# Design review: an antibody Fv against 5-carboxymethyl-2-hydroxymuconate isomerase

A leucine on a helix marks this site, with side chains from both antibody chains gathered around it in the starting model. The target is 5-carboxymethyl-2-hydroxymuconate isomerase from Gammaproteobacteria. All complexes here are modeled, and all binding outcomes are predictions rather than measurements.

Target sequence: MPHCILEYSAGVARQISKLSLLEAVFQGAQDSTLFADDDIKTRAICFDDYSCGANLQSVEGHEFVHVEIKILAGRNLEQRTTLSQQVLNRLSLLAISNLSMTVQITEIERQSYAKTIG

Starting Fv: VH: QVQLQESGPGLVKPSETLSVTCTVSGGSSSNIITLLGWIRQPPGKGLEWIGSIINGRKTLYNPSLKSRVTISVDTSKNQFSLKLSSVTAADTAVYYCARTDYLTPRSSGGGGVKPFDHWGQGTLVTVSS VL: DIQMTQSPSTLSASVGDSVTITCRASQSITKYLAWYQQKPGKAPKLLIYKASTLQSGVPSRFSGSGSGTEFTLTISSLQPDDFATYYCQQHFTFLPTFGQGTKLEIK

Structure prediction before any mutation:
Amino acid sequence: MPHCILEYSAGVARQISKLSLLEAVFQGAQDSTLFADDDIKTRAICFDDYSCGANLQSVEGHEFVHVEIKILAGRNLEQRTTLSQQVLNRLSLLAISNLSMTVQITEIERQSYAKTIG
Amino acid sequence: QVQLQESGPGLVKPSETLSVTCTVSGGSSSNIITLLGWIRQPPGKGLEWIGSIINGRKTLYNPSLKSRVTISVDTSKNQFSLKLSSVTAADTAVYYCARTDYLTPRSSGGGGVKPFDHWGQGTLVTVSS
Amino acid sequence: DIQMTQSPSTLSASVGDSVTITCRASQSITKYLAWYQQKPGKAPKLLIYKASTLQSGVPSRFSGSGSGTEFTLTISSLQPDDFATYYCQQHFTFLPTFGQGTKLEIK
Repeated sequence: MPHCILEYSAGVARQISKLSLLEAVFQGAQDSTLFADDDIKTRAICFDDYSCGANLQSVEGHEFVHVEIKILAGRNLEQRTTLSQQVLNRLSLLAISNLSMTVQITEIERQSYAKTIG
Repeated sequence: QVQLQESGPGLVKPSETLSVTCTVSGGSSSNIITLLGWIRQPPGKGLEWIGSIINGRKTLYNPSLKSRVTISVDTSKNQFSLKLSSVTAADTAVYYCARTDYLTPRSSGGGGVKPFDHWGQGTLVTVSS
Repeated sequence: DIQMTQSPSTLSASVGDSVTITCRASQSITKYLAWYQQKPGKAPKLLIYKASTLQSGVPSRFSGSGSGTEFTLTISSLQPDDFATYYCQQHFTFLPTFGQGTKLEIK
């Protein structure tokens, strides 16, 4: 844990590789110092059908990147704020135009979470 | 060892474009994300960040100045430039260029945005008729 | 934008004193707070980052503490060279913001 789920619009894919996006998210999670590297899981999904705002059908191609980071409950607000901002900071290094970027922290119930260690 | 030197026009007329240039010498490894920034200080006042360029590619600007600011890089001359359009007397300031590296080794206990740890001497630009 | 507010605006002290300067952020910046020293006609010099990490070459009489929204710079056993203006800066985001400064004057 964490599970980092990156959702992005197709216009982002035309500007930067999926691997660069995943690496930025991974590095942001590392920067938080909350996790061992082997615990960080990242994945991405591209949306071909999307809109950003009511009047953004312009030739400018307004795009989005959204990251949901699922963590086990127990981290305090400062730790969660550090995590979301560090991931946002790494995404901000990427050369992507007309972009809305957001990061969300979602807490997962510890008592119902199951995992196996390999 | 990083060294930074600003050069500027000294005097600019109102409504014109202020242009200052920073020459950067001494460097970091090519695998390090470098931030170069412009910060200004009006006489007797505090520091205001104008904008930064990240690894010569991505620019970020202070929202209050964004409509008037352009930051660019000439890698063949190791130069990093600021242009500020439509200047008024309020733009009279010492203009500093500054540098930091974003990617520090993770073994040091956390990454993140670093503060500017290398500064030029500054160049005064006066906006006056 | 994250607003940074310093207090006091001016502080008078004597050589050998210990002084404390406070910086407050409008929202949590966790520990990502830097302190700079600036002397007249000179560029700012980085003293401390990540609230308490001393920059290389800075004397140990400078120390920093705090997290969240409240931070302090402490200068123990003031030397004549320490009379300057001090600025805090948040380095939590790519949009850095500075405090308005604290002038430390000789009494």

Numbering runs sequentially along each chain, without an antibody scheme. The leucine, target L93, meets heavy-chain I33, I54 and Y102 and light-chain F94. Heavy-chain K58 hydrogen-bonds to the backbone of target S92 and L94, while the light chain follows the helix from target E78 onward.

## Heavy-chain S108->P

This mutation is predicted to stabilize the complex relative to the starting design. Neither serine nor proline at this CDR-H3 position holds a steady target contact, though light-chain T30 gains packing against target T81. Proline may help indirectly by restricting the loop. The mutant becomes the current lead.

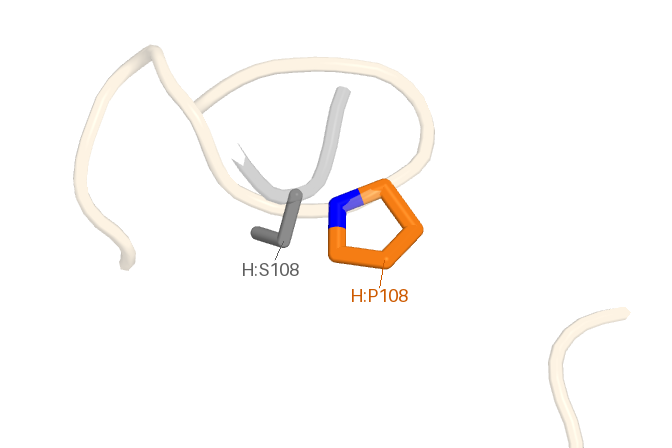
Heavy-chain S108->P, with the old side chain gray and the new one orange; target residues, blue in close-ups, are too distant to appear here. Throughout, dashed lines are the polar contacts of just the one model drawn; the text follows the consensus of the predictions, so the two can differ.

## Heavy-chain I33->S/G111->E/V113->P and light-chain F94->Y

These mutations yield a binder expected to grip far less firmly than the current lead. Heavy-chain S33 loses isoleucine's contact with target L93, and heavy-chain E111 loses glycine's backbone hydrogen bonds to target D31 and Q86. Heavy-chain P113 gains packing against target N89, while light-chain Y94 keeps target N89 and L93 but releases S92. The pose shifts, and no single mutation can be blamed.

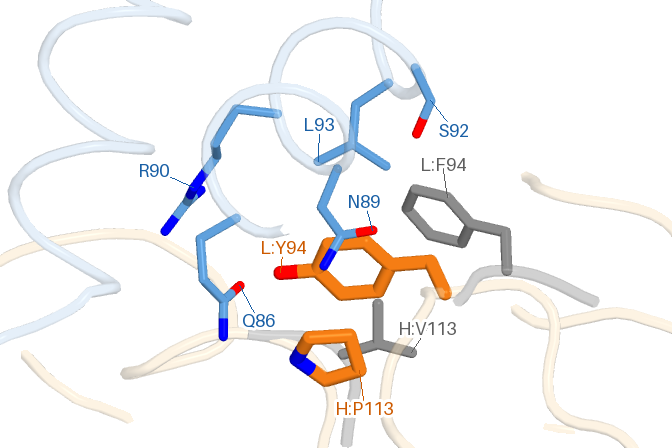
Light-chain F94->Y and heavy-chain V113->P, with target Q86, N89, R90, S92 and L93.

## Heavy-chain L60->F

Here L60->F raises predicted binding. The CDR-H2 leucine has no steady contact, and phenylalanine only grazes target S92. The pose shifts, however, settling heavy-chain I54, R57 and K58 against target A95, while heavy-chain I33 eases off target L93 and heavy-chain K58 leaves target S92. The benefit may come from this reseating. The mutation joins the current lead.

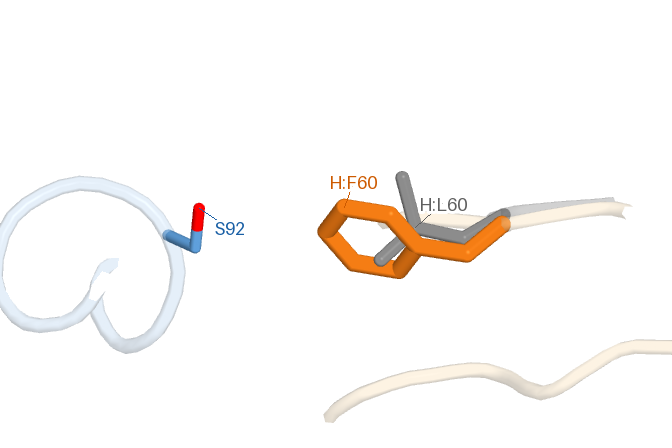
Heavy-chain L60->F beside target S92, with the old binder laid onto the new pose.

## Heavy-chain G112->L

In the model, G112->L greatly destabilizes the complex. The CDR-H3 glycine hydrogen-bonds through its backbone to target Q86, whereas the mutant cannot be placed reliably. A side chain here may crowd the helix or disfavor a backbone shape that glycine allows.

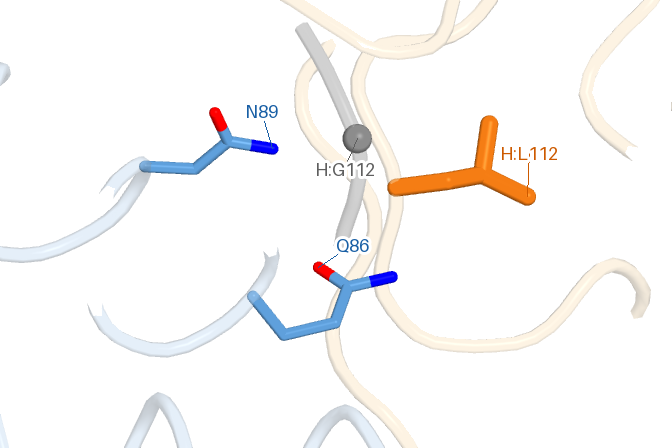
Heavy-chain G112->L, with target Q86 and N89.

## Light-chain F92->Q

F92->Q gives a much looser predicted grip than the current lead. The backbone hydrogen bond to target N89 survives, but the ring's packing against target Q85 disappears, as does the bond from light-chain Y32 to target Q86. A flexible amide seems a poor substitute for a broad, flat surface at this CDR-L3 position.

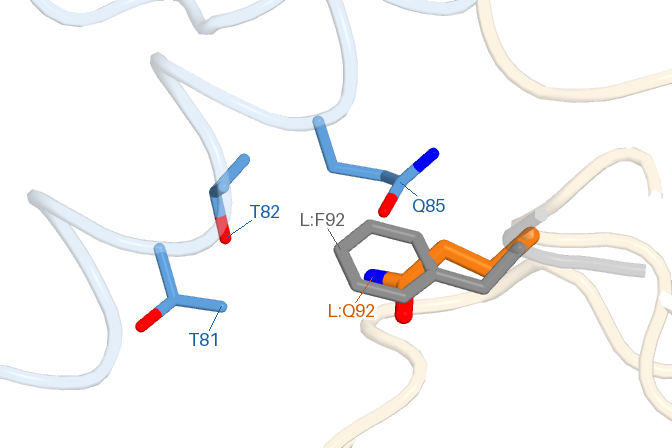
Light-chain F92->Q, with target T81, T82 and Q85.

## Heavy-chain I33->K

I33->K lowers computed binding. The CDR-H1 isoleucine only brushes target L93, and lysine finds no steady partner. The pose shifts, adding contacts with target Q30, R90 and S92 but pulling heavy-chain I54 and K58 off target A95. A charge may be unwelcome beside the nonpolar cluster around target L93.

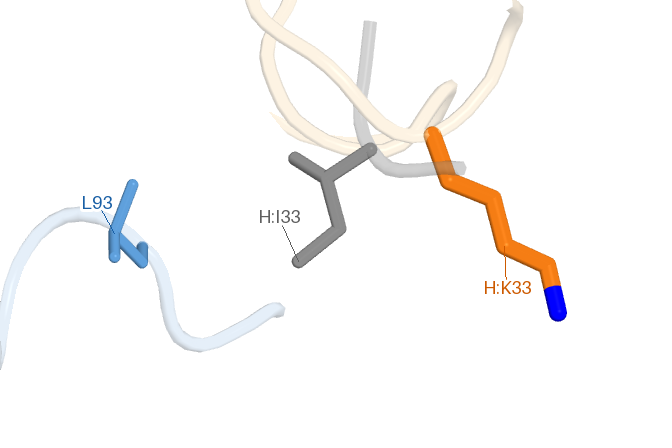
Heavy-chain I33->K, with target L93.

## Heavy-chain R57->S/P105->N/R106->Q and light-chain Y32->Q

Together these mutations destabilize the modeled complex. Heavy-chain S57 gives up arginine's packing and hydrogen bond at target A95. Heavy-chain Q106 loses a salt bridge to target E23 and packing against Q27, and light-chain Q32 loses tyrosine's bond to target Q86. Heavy-chain position 105 has no steady contact either way. Any of the losses could contribute.

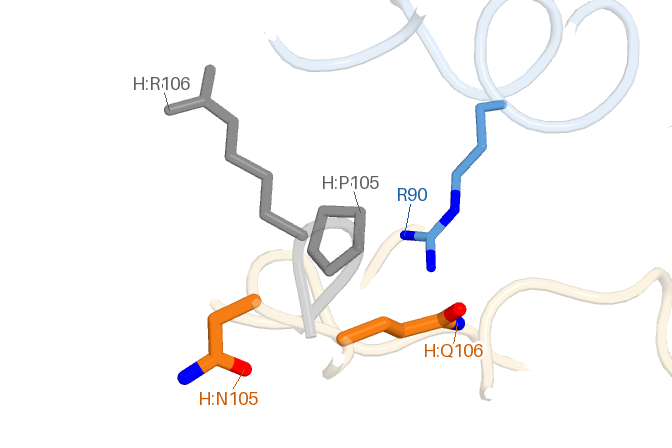
Heavy-chain R106->Q/P105->N near target R90, with the old binder laid onto the new pose.

## Heavy-chain N31->D

The N31->D mutant is predicted to grip about as firmly as the current lead. Neither CDR-H1 residue engages the target steadily. A shifted pose trades CDR-H2 packing at target A95 for contacts with target Q30, R90 and S92, apparently an even exchange. The mutation is not kept.

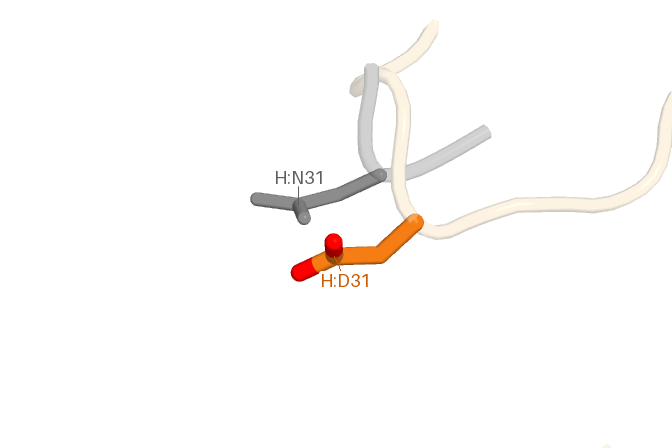
Heavy-chain N31->D, with the old binder laid onto the new pose and no target residue near enough to draw.

## Heavy-chain R57->T/F60->M/G112->S and light-chain S28->T

This set sharply lowers predicted binding. In the current lead, heavy-chain R57, heavy-chain G112 and light-chain S28 hydrogen-bond to target A95, Q86 and E78 respectively, and heavy-chain F60 skims target S92. The mutant has no dependable pose to compare. The result resembles heavy-chain G112->L, which casts suspicion on losing that glycine without isolating it.

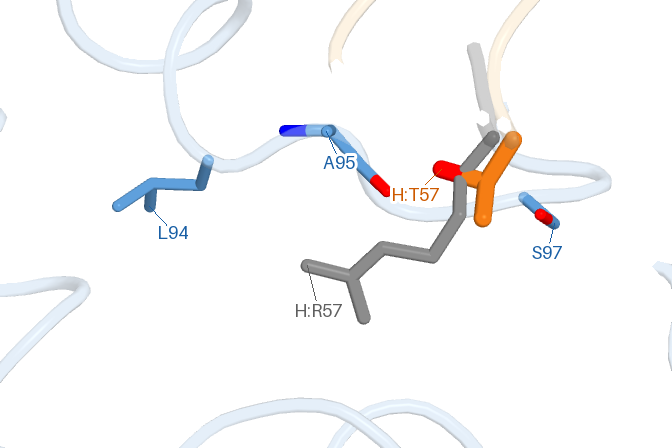
Heavy-chain R57->T near target L94, A95 and S97, with the mutant laid onto the earlier design's pose.

## Light-chain F92->L

F92->L is expected to destabilize the complex. Leucine keeps both the packing against target Q85 and the backbone bond to target N89, although heavy-chain K58 loses a bond to the backbone of target L99. The local contacts do not explain the drop; perhaps leucine covers the helix less fully than a ring.

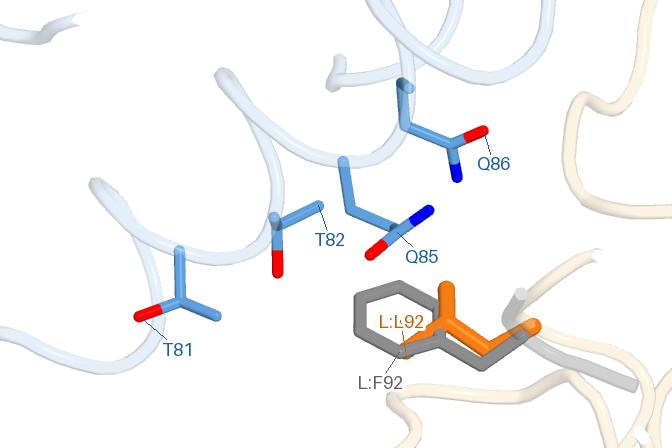
Light-chain F92->L, with target T81, T82, Q85 and Q86.

## Heavy-chain L35->I/K58->L/T104->D and light-chain T93->N

This combination yields a binder predicted to grip more firmly than the current lead. Heavy-chain L58 gives up lysine's bond to the backbone of target L99, keeps target A95 and adds L93, a sensible nonpolar match. Heavy-chain D104 newly grazes target D31, light-chain N93 sits more loosely against target Q85 than threonine does, and heavy-chain position 35 still has no steady contact.

The pose shifts, bringing heavy-chain Y102 against target R90 and heavy-chain P105 against target Q30 and D31. Heavy-chain I54 and R57 leave target A95, and heavy-chain G112 loses its bond to target Q86. Credit cannot be divided among the four mutations, and all enter the current lead.

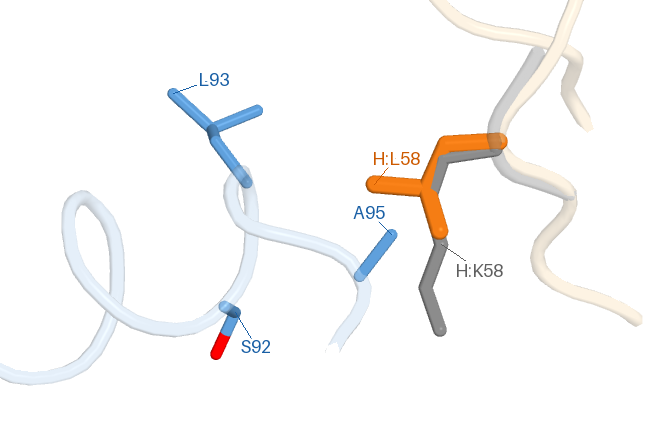
Heavy-chain K58->L near target S92, L93 and A95, with the old binder laid onto the new pose.

## Heavy-chain L103->F

Here L103->F keeps computed binding about steady. Leucine lightly touches target D31 and R90, while phenylalanine holds no lasting contact. Light-chain T30 gains target T82 as heavy-chain Y102 loses target L93, changes that may offset each other. The current lead stands.

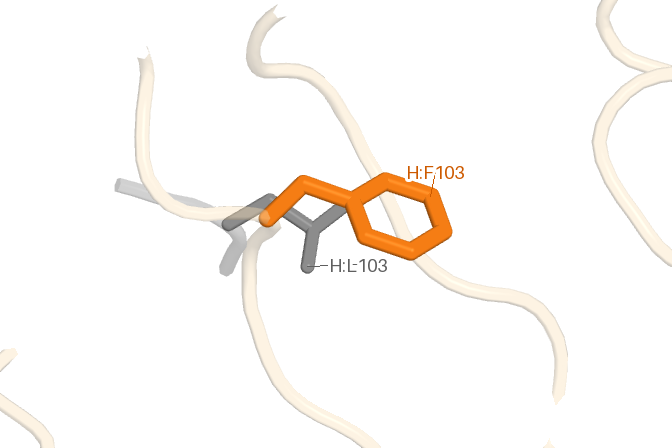
Heavy-chain L103->F, with no target residue near enough to draw.

## Heavy-chain F60->Y

F60->Y destabilizes the predicted complex. Tyrosine forms a hydrogen bond to the backbone of target S92, a residue phenylalanine merely brushes, so the contacts alone do not explain the loss. Stripping water from the hydroxyl may cost more than the bond returns.

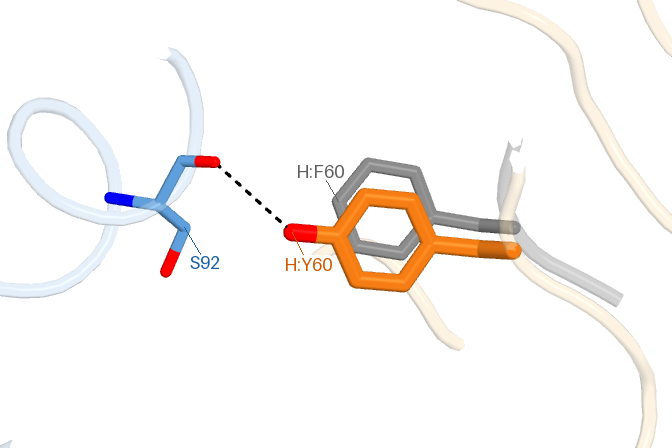
Heavy-chain F60->Y, with target S92.

## Light-chain F92->S

With F92->S, the modeled grip is less firm than that of the current lead. Serine retains the backbone bond to target N89 but loses the packing against target Q85. Since glutamine and leucine also fall short, the aromatic ring itself probably matters.

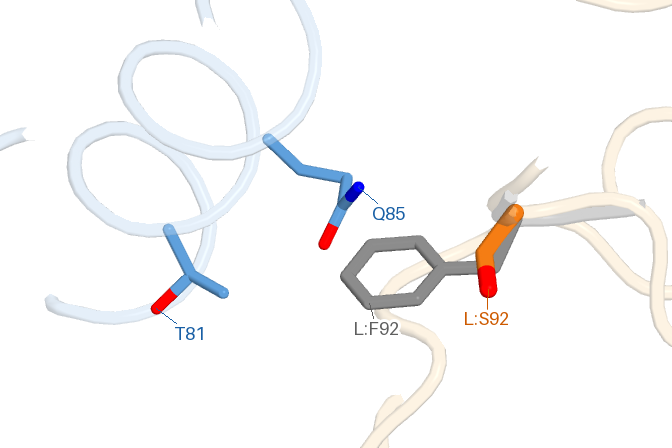
Light-chain F92->S, with target T81 and Q85.

## Heavy-chain Y102->L/L103->K/G111->Q and light-chain Y32->K

These mutations lower predicted binding. Heavy-chain L102 keeps target L93 but loses R90, and heavy-chain K103 lacks even leucine's glancing contacts. Heavy-chain Q111 swaps a backbone bond to target D31 for one to R90, while light-chain K32 loses the bond to target Q86. The pose also shifts, drawing heavy-chain I54 and L58 off target L93, so the causes remain entangled.

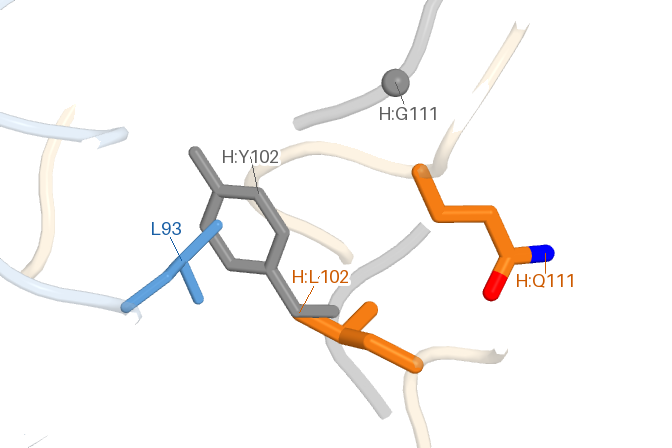
Heavy-chain Y102->L/G111->Q near target L93, with the old binder laid onto the new pose.

## Heavy-chain Y102->R

Y102->R is predicted to destabilize the complex severely. Tyrosine lies against target R90 and L93, while the arginine mutant has no trustworthy placement. A positive charge plausibly fits badly next to another arginine and a leucine.

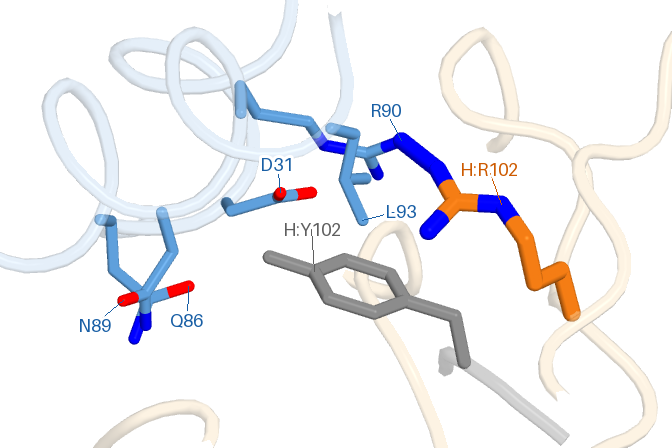
Heavy-chain Y102->R, with target D31, Q86, N89, R90 and L93.

## Heavy-chain L35->I/K58->L/L60->F/T104->D/S108->P and light-chain T93->N

The best design overall carries these six retained mutations. Its predicted binding is far better than that of the starting Fv, with moderate confidence in the modeled interface.

Final Fv: VH: QVQLQESGPGLVKPSETLSVTCTVSGGSSSNIITILGWIRQPPGKGLEWIGSIINGRLTFYNPSLKSRVTISVDTSKNQFSLKLSSVTAADTAVYYCARTDYLDPRSPGGGGVKPFDHWGQGTLVTVSS VL: DIQMTQSPSTLSASVGDSVTITCRASQSITKYLAWYQQKPGKAPKLLIYKASTLQSGVPSRFSGSGSGTEFTLTISSLQPDDFATYYCQQHFNFLPTFGQGTKLEIK

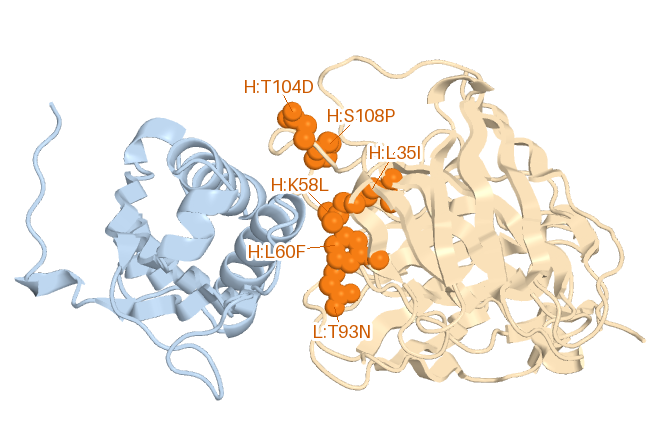
The whole final complex, with the target pale blue, the binder pale orange and side chains that differ from the start as orange spheres.

The predictions favor a nonpolar surround for target L93, supplied by aliphatic heavy-chain I54 and L58 and by the rings of heavy-chain Y102 and light-chain F94. They favor phenylalanine at light-chain position 92, against target Q85, and at heavy-chain position 60, near target S92. The best model also bonds light-chain Y32 to target Q86, rests heavy-chain P105 on target Q30 and D31, and pairs the backbones of heavy-chain G111 and target D31, though none of these positions is tested alone. Within CDR-H3, heavy-chain P108 and G112 are preferred, possibly for loop shape.

The predictions disfavor positive charge at heavy-chain positions 33 and 102, bulk at heavy-chain 112, a ring hydroxyl at heavy-chain 60 and loss of the ring at light-chain 92. On this target, they favor preserving nonpolar and aromatic packing along the helix, and an added hydrogen bond is no guarantee of a gain.